# Designing a minibinder against a putative colanic acid biosynthesis acetyltransferase

The surface covered by this binder consists of a helix near the target's N-terminus, a short strand and the turn beyond it. The target is a bacterial protein, a putative colanic acid biosynthesis acetyltransferase, and the binder has 72 residues.

Target sequence: MHAWRRFLLRCFGARIGTGAHPYPKCRVWAPWNLVMGAHSCLADHVDCYSVAPITIGAYATVSQYSYLCAATHDYSADDFALRPKPITIGARAWVAADAFVGPGVTVGEGAVVGARASVFKDVPAWAVVGGNPARFLKWRVIRDGTTERS

Starting binder: PGYELLLILTEDGAEPEVKSDDPALVRFIHRPTQAQTYEDVARLAEEFARDGNASPALRALIANVMKVLAEQ

A model of the two together, with the target as the first chain:
Amino acid sequence: MHAWRRFLLRCFGARIGTGAHPYPKCRVWAPWNLVMGAHSCLADHVDCYSVAPITIGAYATVSQYSYLCAATHDYSADDFALRPKPITIGARAWVAADAFVGPGVTVGEGAVVGARASVFKDVPAWAVVGGNPARFLKWRVIRDGTTERS
Amino acid sequence: PGYELLLILTEDGAEPEVKSDDPALVRFIHRPTQAQTYEDVARLAEEFARDGNASPALRALIANVMKVLAEQ
């Protein structure tokens, strides 16, 4: 069950909120850099490349096979230096299957990153983005009266 | 530097998979004894702490295990 995997992550220094669902086969680099908010989810085969801090907000879901890439290389530097840059997945956000989220990106609260999207820029709260590179598609609509901005 | 430790999450009851350049830490995680309870993990961690040959990384892991267990 997820309680065992929450325990293991915490032993390696991760901050894991109540009811978080870290699924089997997730790859978590440097777990002390990971924060999973309450009731958040990292699904099967997510690659959590947390060589800089990665924060998953409460109730956010990162779906299977997605890659959270918190580092890049400075290809303009002679030493090809590694540049860690933190990633934030906002509360209630959905990163759909097989998506790529690049270094330094904030996915806003309630935003949706479409399946197989590649995100290199911040995503506004409640926006739906898709494609490679990801572009704005529409605002997310919640049918029980919660309305995002337009 | 950004690749010092990789934790691969496993099913309940399966040995966790860890890749690290610290062989003592890898041996502790991949022992053949199946730990199924938090008390089993605590017992193993204390045994390794008394060994006297534990690396600094393994000692830090063991300290975190004890801290997490005490908070339950």

All structures and outcomes here are computed, with binding judged from modelled interfaces rather than measured.

At the start, the binder's first strand pairs with the target's backbone from Lys25 to Ala30, while its helices rest against the target's Trp4, Phe7, Cys11 and Phe12. Each trial mutates the working design, the best binder so far, and is compared with it.

## Trial 1

What does p.Leu5His do in the binder's first strand? The predicted effect is negative. Leu5 nestles among the target's Phe12, Pro31 and Trp32 and forms a backbone hydrogen bond with its Ala30. With histidine, no reliable pose emerges, perhaps because a polar ring suits this greasy site poorly.

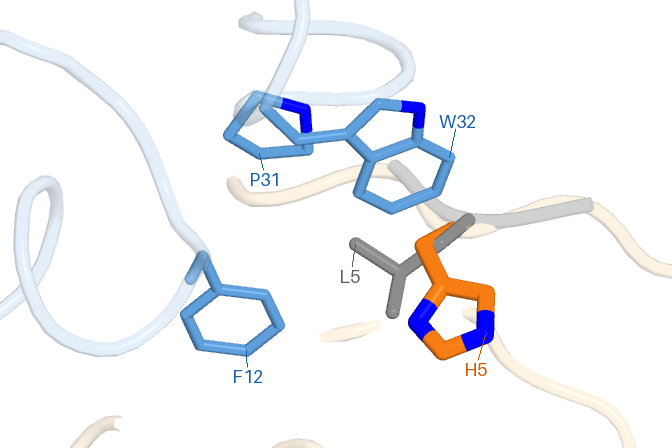
The mutation p.Leu5His near the target's Phe12, Pro31 and Trp32, with the old side chain gray, the new one orange and target residues blue. Throughout, dashed lines are the polar contacts of just the one model drawn; the discussion ignores those that don't recur across predictions.

## Trial 2

How does p.Thr10Tyr fare in the loop after that strand? The prediction is essentially unchanged, so threonine stays. Tyrosine keeps the backbone hydrogen bond to the target's Arg5 and leans on its Lys25. Binder Leu9, however, loses the target's Pro22 and Cys26 as packing partners, which may offset the gain.

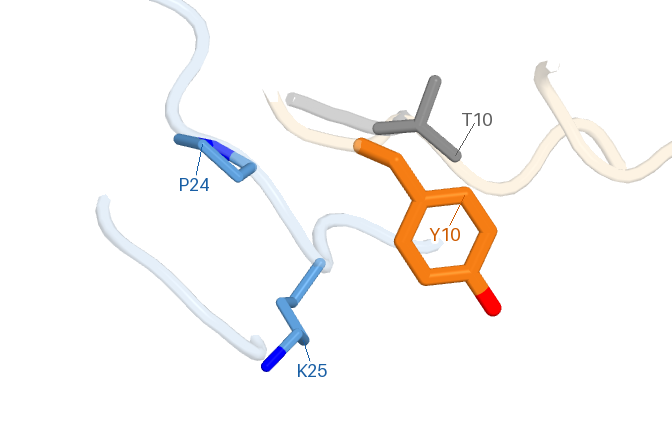
The mutation p.Thr10Tyr beside the target's Pro24 and Lys25.

## Trial 3

What follows from p.Ala35Leu in a loop and p.Met66Lys in the third helix? The pair comes out ahead in the prediction and enters the working design. Position 35 only grazes the target's Trp4 before and after, and position 66 has no lasting contact. Binder Pro1 and Tyr3 gain packing on the target's Trp32, but neither mutation can be singled out as the cause.

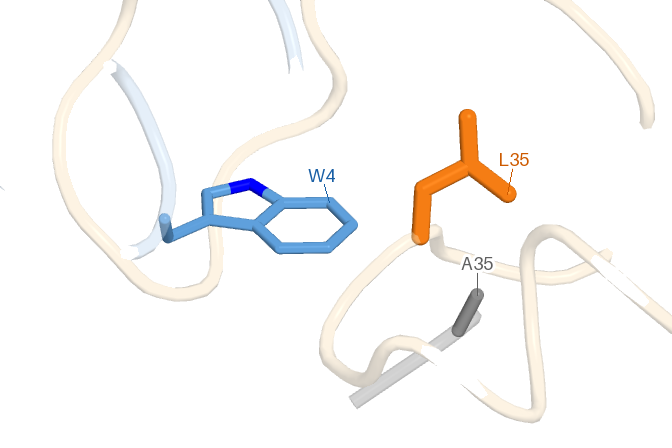
The mutation p.Ala35Leu near the target's Trp4.

## Trial 4

How does the binder respond to p.Pro1Ser at its tip and p.Leu7Phe in its first strand? The variant is inferior by the score. Serine still touches the target's Trp32. Phenylalanine keeps the backbone bond to the target's Val28 and the contact with Phe12, but exchanges the target's Leu9 and Pro31 for Leu8. The ring may fit less well, though the serine could also contribute.

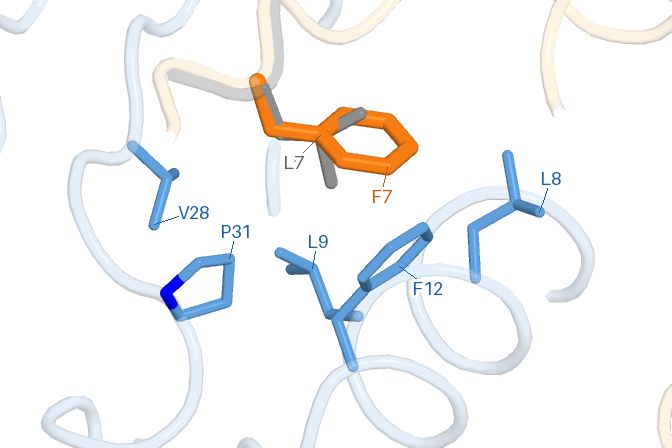
The mutation p.Leu7Phe among the target's Leu8, Leu9, Phe12, Val28 and Pro31.

## Trial 5

What comes of p.Lys19Glu in the second strand with p.Thr33Val in the first helix? Together they are predicted to stabilize the complex greatly, and both are kept. Neither position holds a steady target contact, before or after. Elsewhere, binder Leu7 reaches the target's Leu8, and binder Thr10 and Glu11 hydrogen-bond to the target's Trp4, which binder Tyr38 and Val41 release. The benefit seems indirect, and these contacts do not reveal its source.

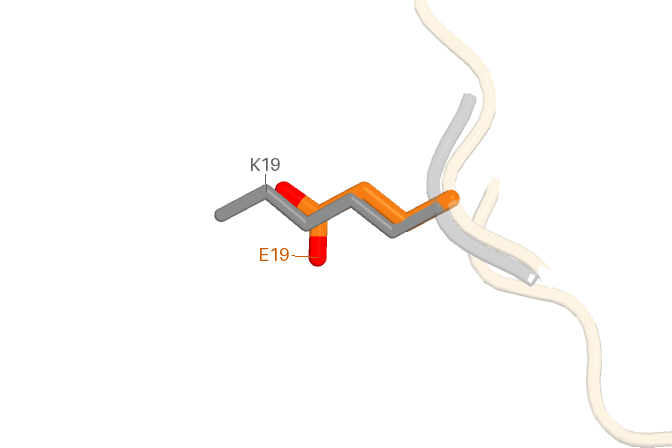
The mutation p.Lys19Glu, with no target residue near enough to draw.

## Trial 6

What happens with p.Leu7Gln in the first strand? It comes out far behind in the prediction. Leu7 lies against the target's Leu8, Leu9, Phe12 and Pro31, while the glutamine variant has no dependable pose. Burying an amide among nonpolar groups is probably costly, since it gives up water without finding new partners.

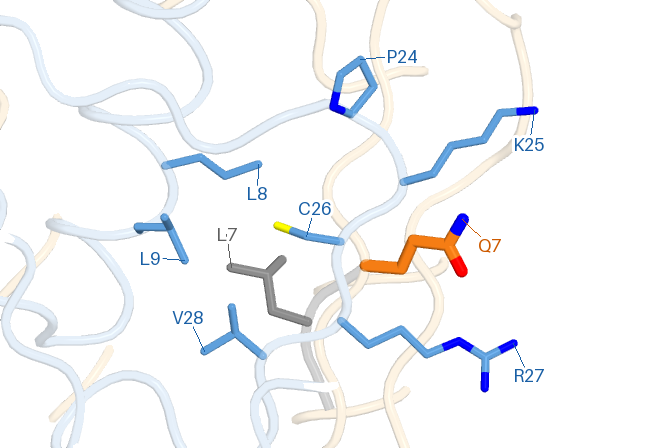
The mutation p.Leu7Gln with the target's Leu8, Leu9 and Pro24 through Val28.

## Trial 7

Where do p.Gly13Lys in a loop and p.Tyr38Trp in the second helix lead? The predicted effect is strongly negative. Position 13 merely brushes the target's Trp4 either way. Tyr38 contacts the target's Phe7, Arg10 and Cys11, whereas tryptophan contacts Trp4 and Phe7. The bulkier ring or the loss of a flexible glycine could be responsible.

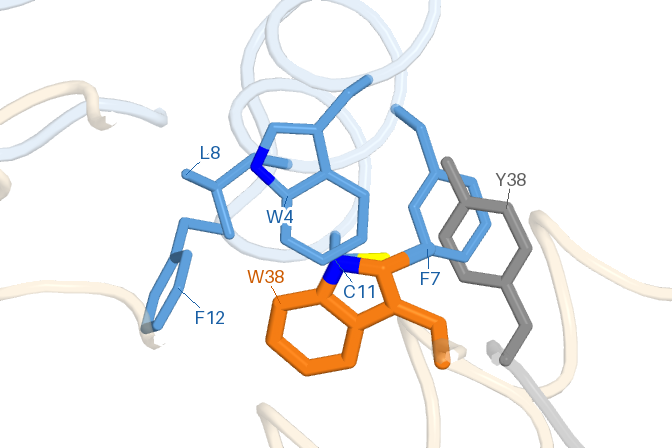
The mutation p.Tyr38Trp near the target's Trp4, Phe7 and Cys11, with the old binder overlaid on the new pose.

## Trial 8

And if p.Leu7Phe is paired with p.Gly13Ser? This variant is far inferior by the score. The model cannot place it confidently, leaving nothing to compare with Leu7's nonpolar contacts or Gly13's light touch on the target's Trp4. Both mutations are at positions changed in earlier setbacks, so either may be at fault.

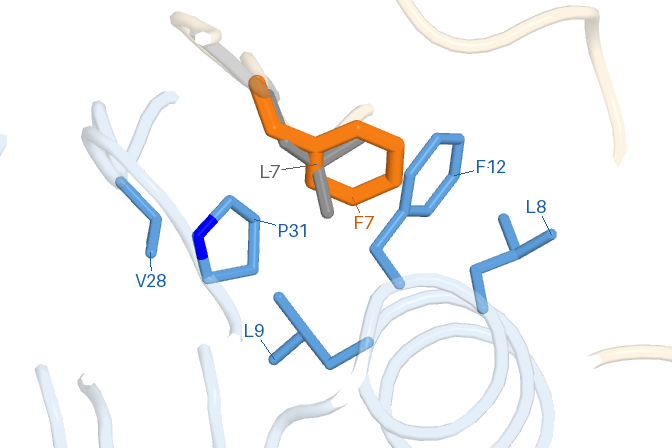
The mutation p.Leu7Phe beside the target's Leu8, Leu9, Phe12, Val28 and Pro31.

## Trial 9

What do two loop mutations, p.Tyr3Val and p.Asp12Trp, bring? They are predicted to destabilize the complex severely. Valine scarcely reaches the target's Trp32, on which tyrosine rests. Asp12 forms a salt bridge with the target's Arg5 and both packs against and hydrogen-bonds to its Met1; tryptophan offers only a backbone bond to the target's Trp4. Either loss could matter.

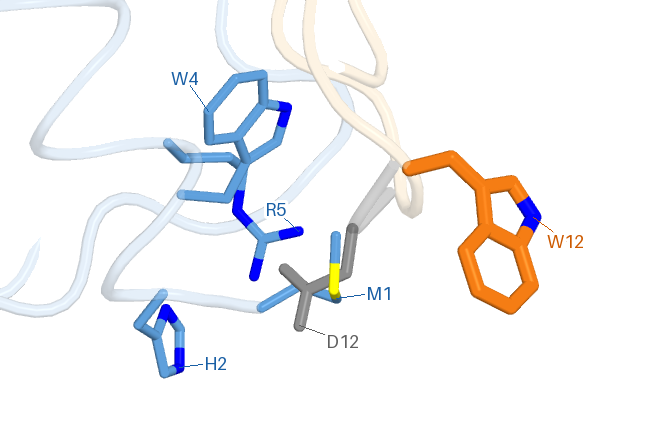
The mutation p.Asp12Trp near the target's Met1, His2, Trp4 and Arg5.

## Trial 10

What about p.Asp12Gly alone? The prediction puts it far behind. The links to the target's Met1 and Arg5 give way to a backbone bond to its Trp4, and the binder shifts. As with tryptophan, the negative charge facing the arginine is gone, suggesting that aspartate helps position this loop in the working design.

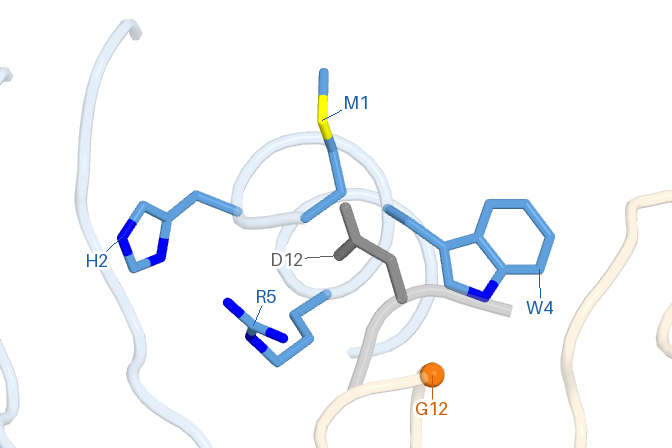
The mutation p.Asp12Gly near the target's Met1, His2, Trp4 and Arg5.

## Trial 11

How does p.Thr10Glu play out in the same loop? Its predicted effect is sharply negative. Glutamate keeps the backbone bond to the target's Arg5 and forms a salt bridge with its Lys25, but the hydrogen bonds from binder positions 10 and 11 to the target's Trp4 disappear. Tyrosine was neutral here before those bonds formed, so their loss may outweigh the new charge pair.

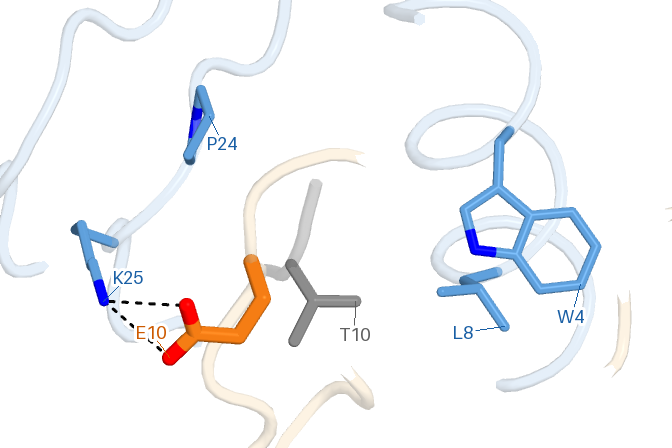
The mutation p.Thr10Glu with the target's Trp4, Leu8, Pro24 and Lys25.

## Trial 12

What results from the loop mutations p.Glu11Leu and p.Gln36Val? By the score, the pair is greatly inferior. Glu11 touches the target's Pro24 and bonds through its backbone to the target's Trp4, while Gln36 skims the target's Phe7. Making both nonpolar leaves no trustworthy pose, so contacts cannot settle the cause.

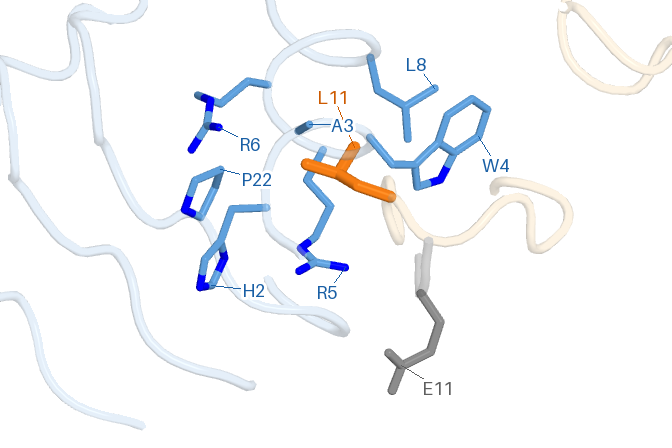
The mutation p.Glu11Leu near the target's Trp4, Arg5 and Pro22, with the variant overlaid on the earlier pose.

## Trial 13

How does p.Leu9Phe in the first strand combine with p.Asp12Gly? The two are predicted to destabilize the complex heavily. Phenylalanine preserves the backbone bonds to the target's Lys25 and Cys26, trading the target's Pro22 and Val28 for Leu8 and Pro24. Glycine again loses the target's Met1 and Arg5. Since glycine alone causes a large drop, the ring's own effect remains unclear.

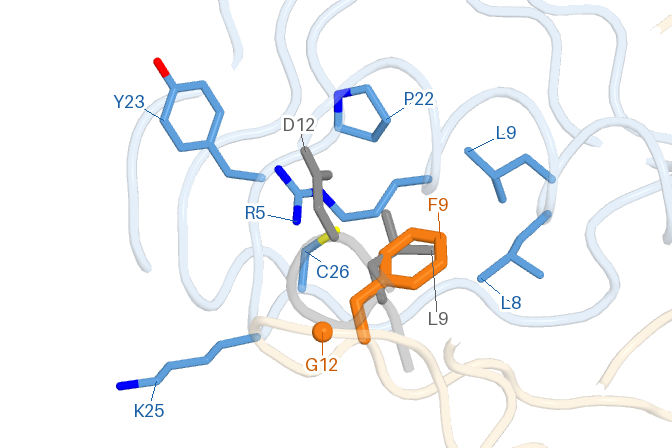
The mutations p.Leu9Phe and p.Asp12Gly with the target's Arg5, Leu9, Pro22, Lys25 and Cys26.

## Trial 14

What does p.Pro32Leu do in the first helix? It is superior by the score and joins the working design. Proline has no steady target contact, whereas leucine packs against the target's Phe12, as binder Val33 now does too. Binder Leu35 gains a backbone bond to the target's Trp4. Fuller nonpolar cover of Phe12 plausibly outweighs the losses: binder Leu7 leaves the target's Leu8 and Leu9, and binder Thr10 leaves its Trp4.

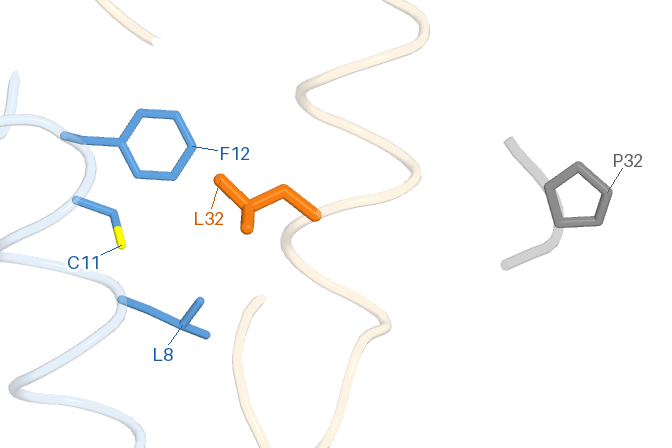
The mutation p.Pro32Leu near the target's Leu8, Cys11 and Phe12, with the old binder overlaid on the new pose.

## Trial 15

What follows when the first strand takes both p.Leu5Tyr and p.Leu9Asp? The variant comes out behind in the prediction. Tyrosine leaves the target's Phe12, Pro31 and Trp32 for Trp29, and aspartate loses leucine's packing and backbone bonds, only grazing the target's Lys25 and Cys26. Binder Leu6 takes over the bond to the target's Ala30, suggesting that the strand slips out of register.

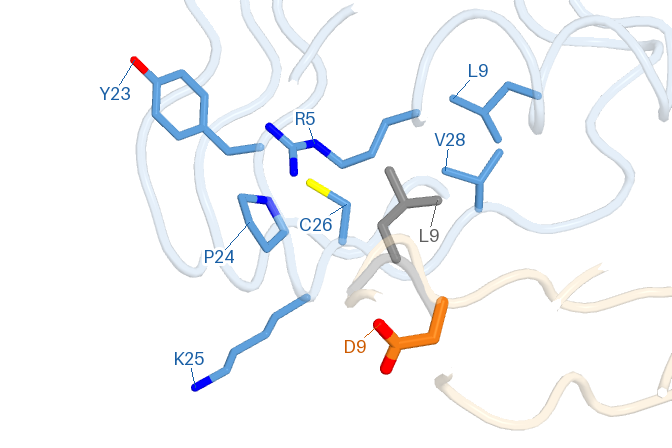
The mutation p.Leu9Asp with the target's Arg5, Leu9, Lys25, Cys26 and Val28.

## Trial 16

How do p.Tyr38His in the second helix and p.Val65Phe in the third fare? The predicted effect is negative and large. Histidine loses tyrosine's hold on the target's Trp4 and Phe7. Phenylalanine keeps the target's Cys11 and adds Phe7, but binder Leu32 comes off the target's Phe12. The extra bulk may unsettle the helices, though the mutations are not tested separately.

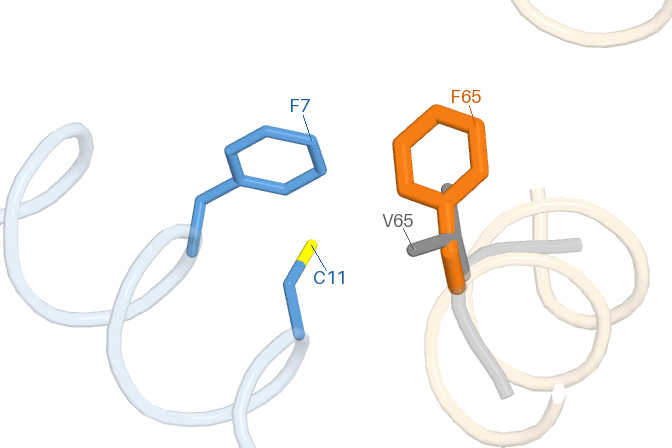
The mutation p.Val65Phe beside the target's Phe7 and Cys11.

## Trial 17

What of p.Tyr38Asn with p.Leu61Tyr, in those same helices? This pair falls far behind in the prediction. Asparagine makes no lasting target contact. Tyrosine at 61 keeps the target's Phe12 and reaches its Trp32, while binder Pro1 and Tyr3 lose that tryptophan. Crowding there and lost packing at 38 are both plausible causes.

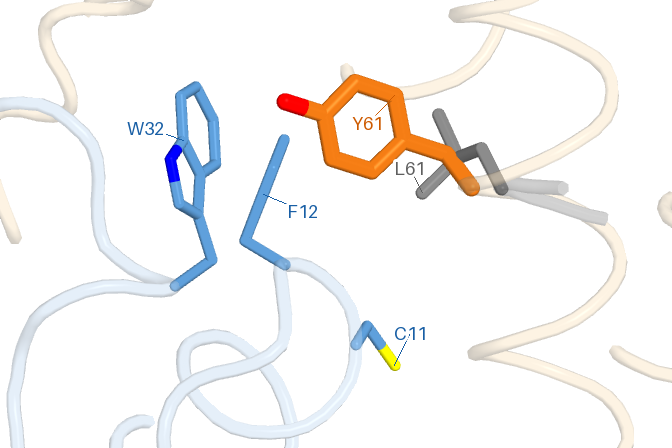
The mutation p.Leu61Tyr with the target's Cys11, Phe12 and Trp32.

## Trial 18

What is the effect of p.Ile8Val in the first strand? The score is about level, and isoleucine stays. Both residues lie against the target's Arg27, and both are branched side chains suited to strands, so the extra carbon appears dispensable.

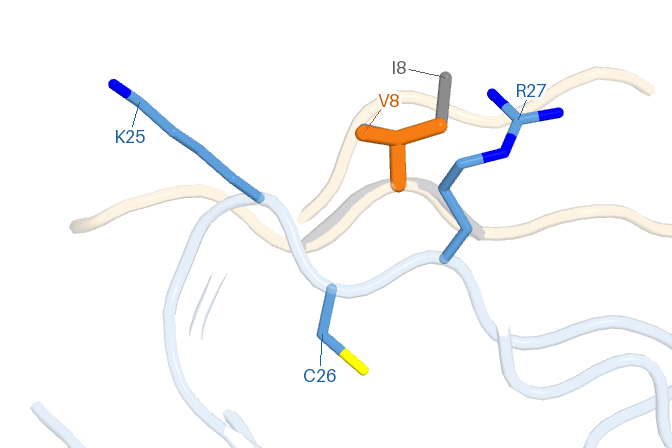
The mutation p.Ile8Val beside the target's Lys25, Cys26 and Arg27.

## Trial 19

How do p.Gln36Asn in a loop and p.Tyr38Gln in the second helix turn out? The predicted effect is neutral, and neither is kept. Position 36 still just brushes the target's Trp4. Glutamine at 38, unlike histidine or asparagine, maintains packing on the target's Trp4 and Phe7, so an aromatic ring seems unnecessary here.

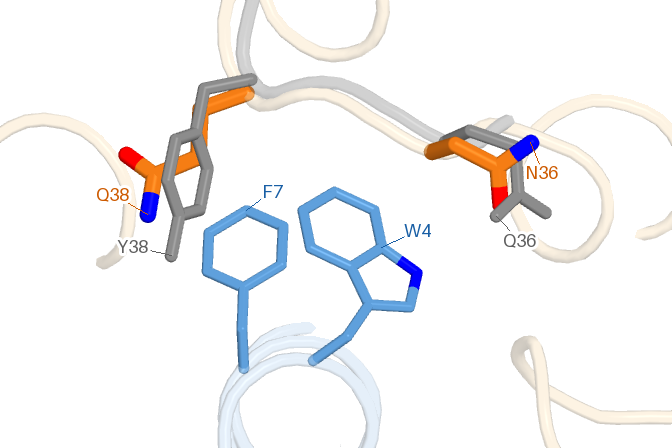
The mutations p.Tyr38Gln and p.Gln36Asn near the target's Trp4 and Phe7.

## The resulting design

The best design is that of trial 14, carrying p.Lys19Glu, p.Pro32Leu, p.Thr33Val, p.Ala35Leu and p.Met66Lys. It comes out far ahead of the start in the prediction, with a confidently modelled interface.

Final binder: PGYELLLILTEDGAEPEVESDDPALVRFIHRLVQLQTYEDVARLAEEFARDGNASPALRALIANVKKVLAEQ

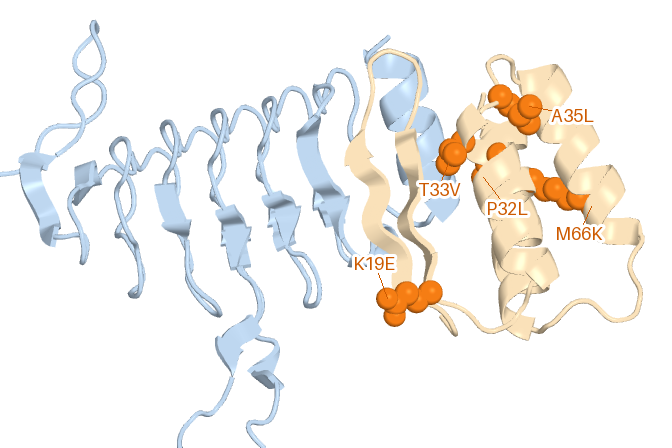
The whole final complex, with the target pale blue, the binder pale orange and side chains that differ from the start as orange spheres.

## What the target wants

The predictions favor a binder strand paired with the target's Lys25, Cys26, Val28 and Ala30, presenting leucines at binder positions 5, 7 and 9. Every variant with a polar, charged or aromatic replacement there falls behind, although only histidine at 5 and glutamine at 7 are tested alone. Position 8 accepts isoleucine or valine.

They also favor aliphatic cover for the target's Phe12, supplied by binder Leu5, Leu7, Ile29, Leu32, Val33 and Leu61. Binder position 38 appears to need a side chain that packs on the target's Trp4 and Phe7, such as tyrosine or glutamine. Variants that place aromatic rings at 61 or 65 do poorly, though each also changes position 38.

In the loop after the first strand, the predictions favor keeping Thr10 and Asp12, even though the aspartate's salt bridge is not a steady feature of the final model. Glutamate at 10 and glycine at 12 are best avoided, and a new salt bridge or extra contact does not by itself promise stronger predicted binding.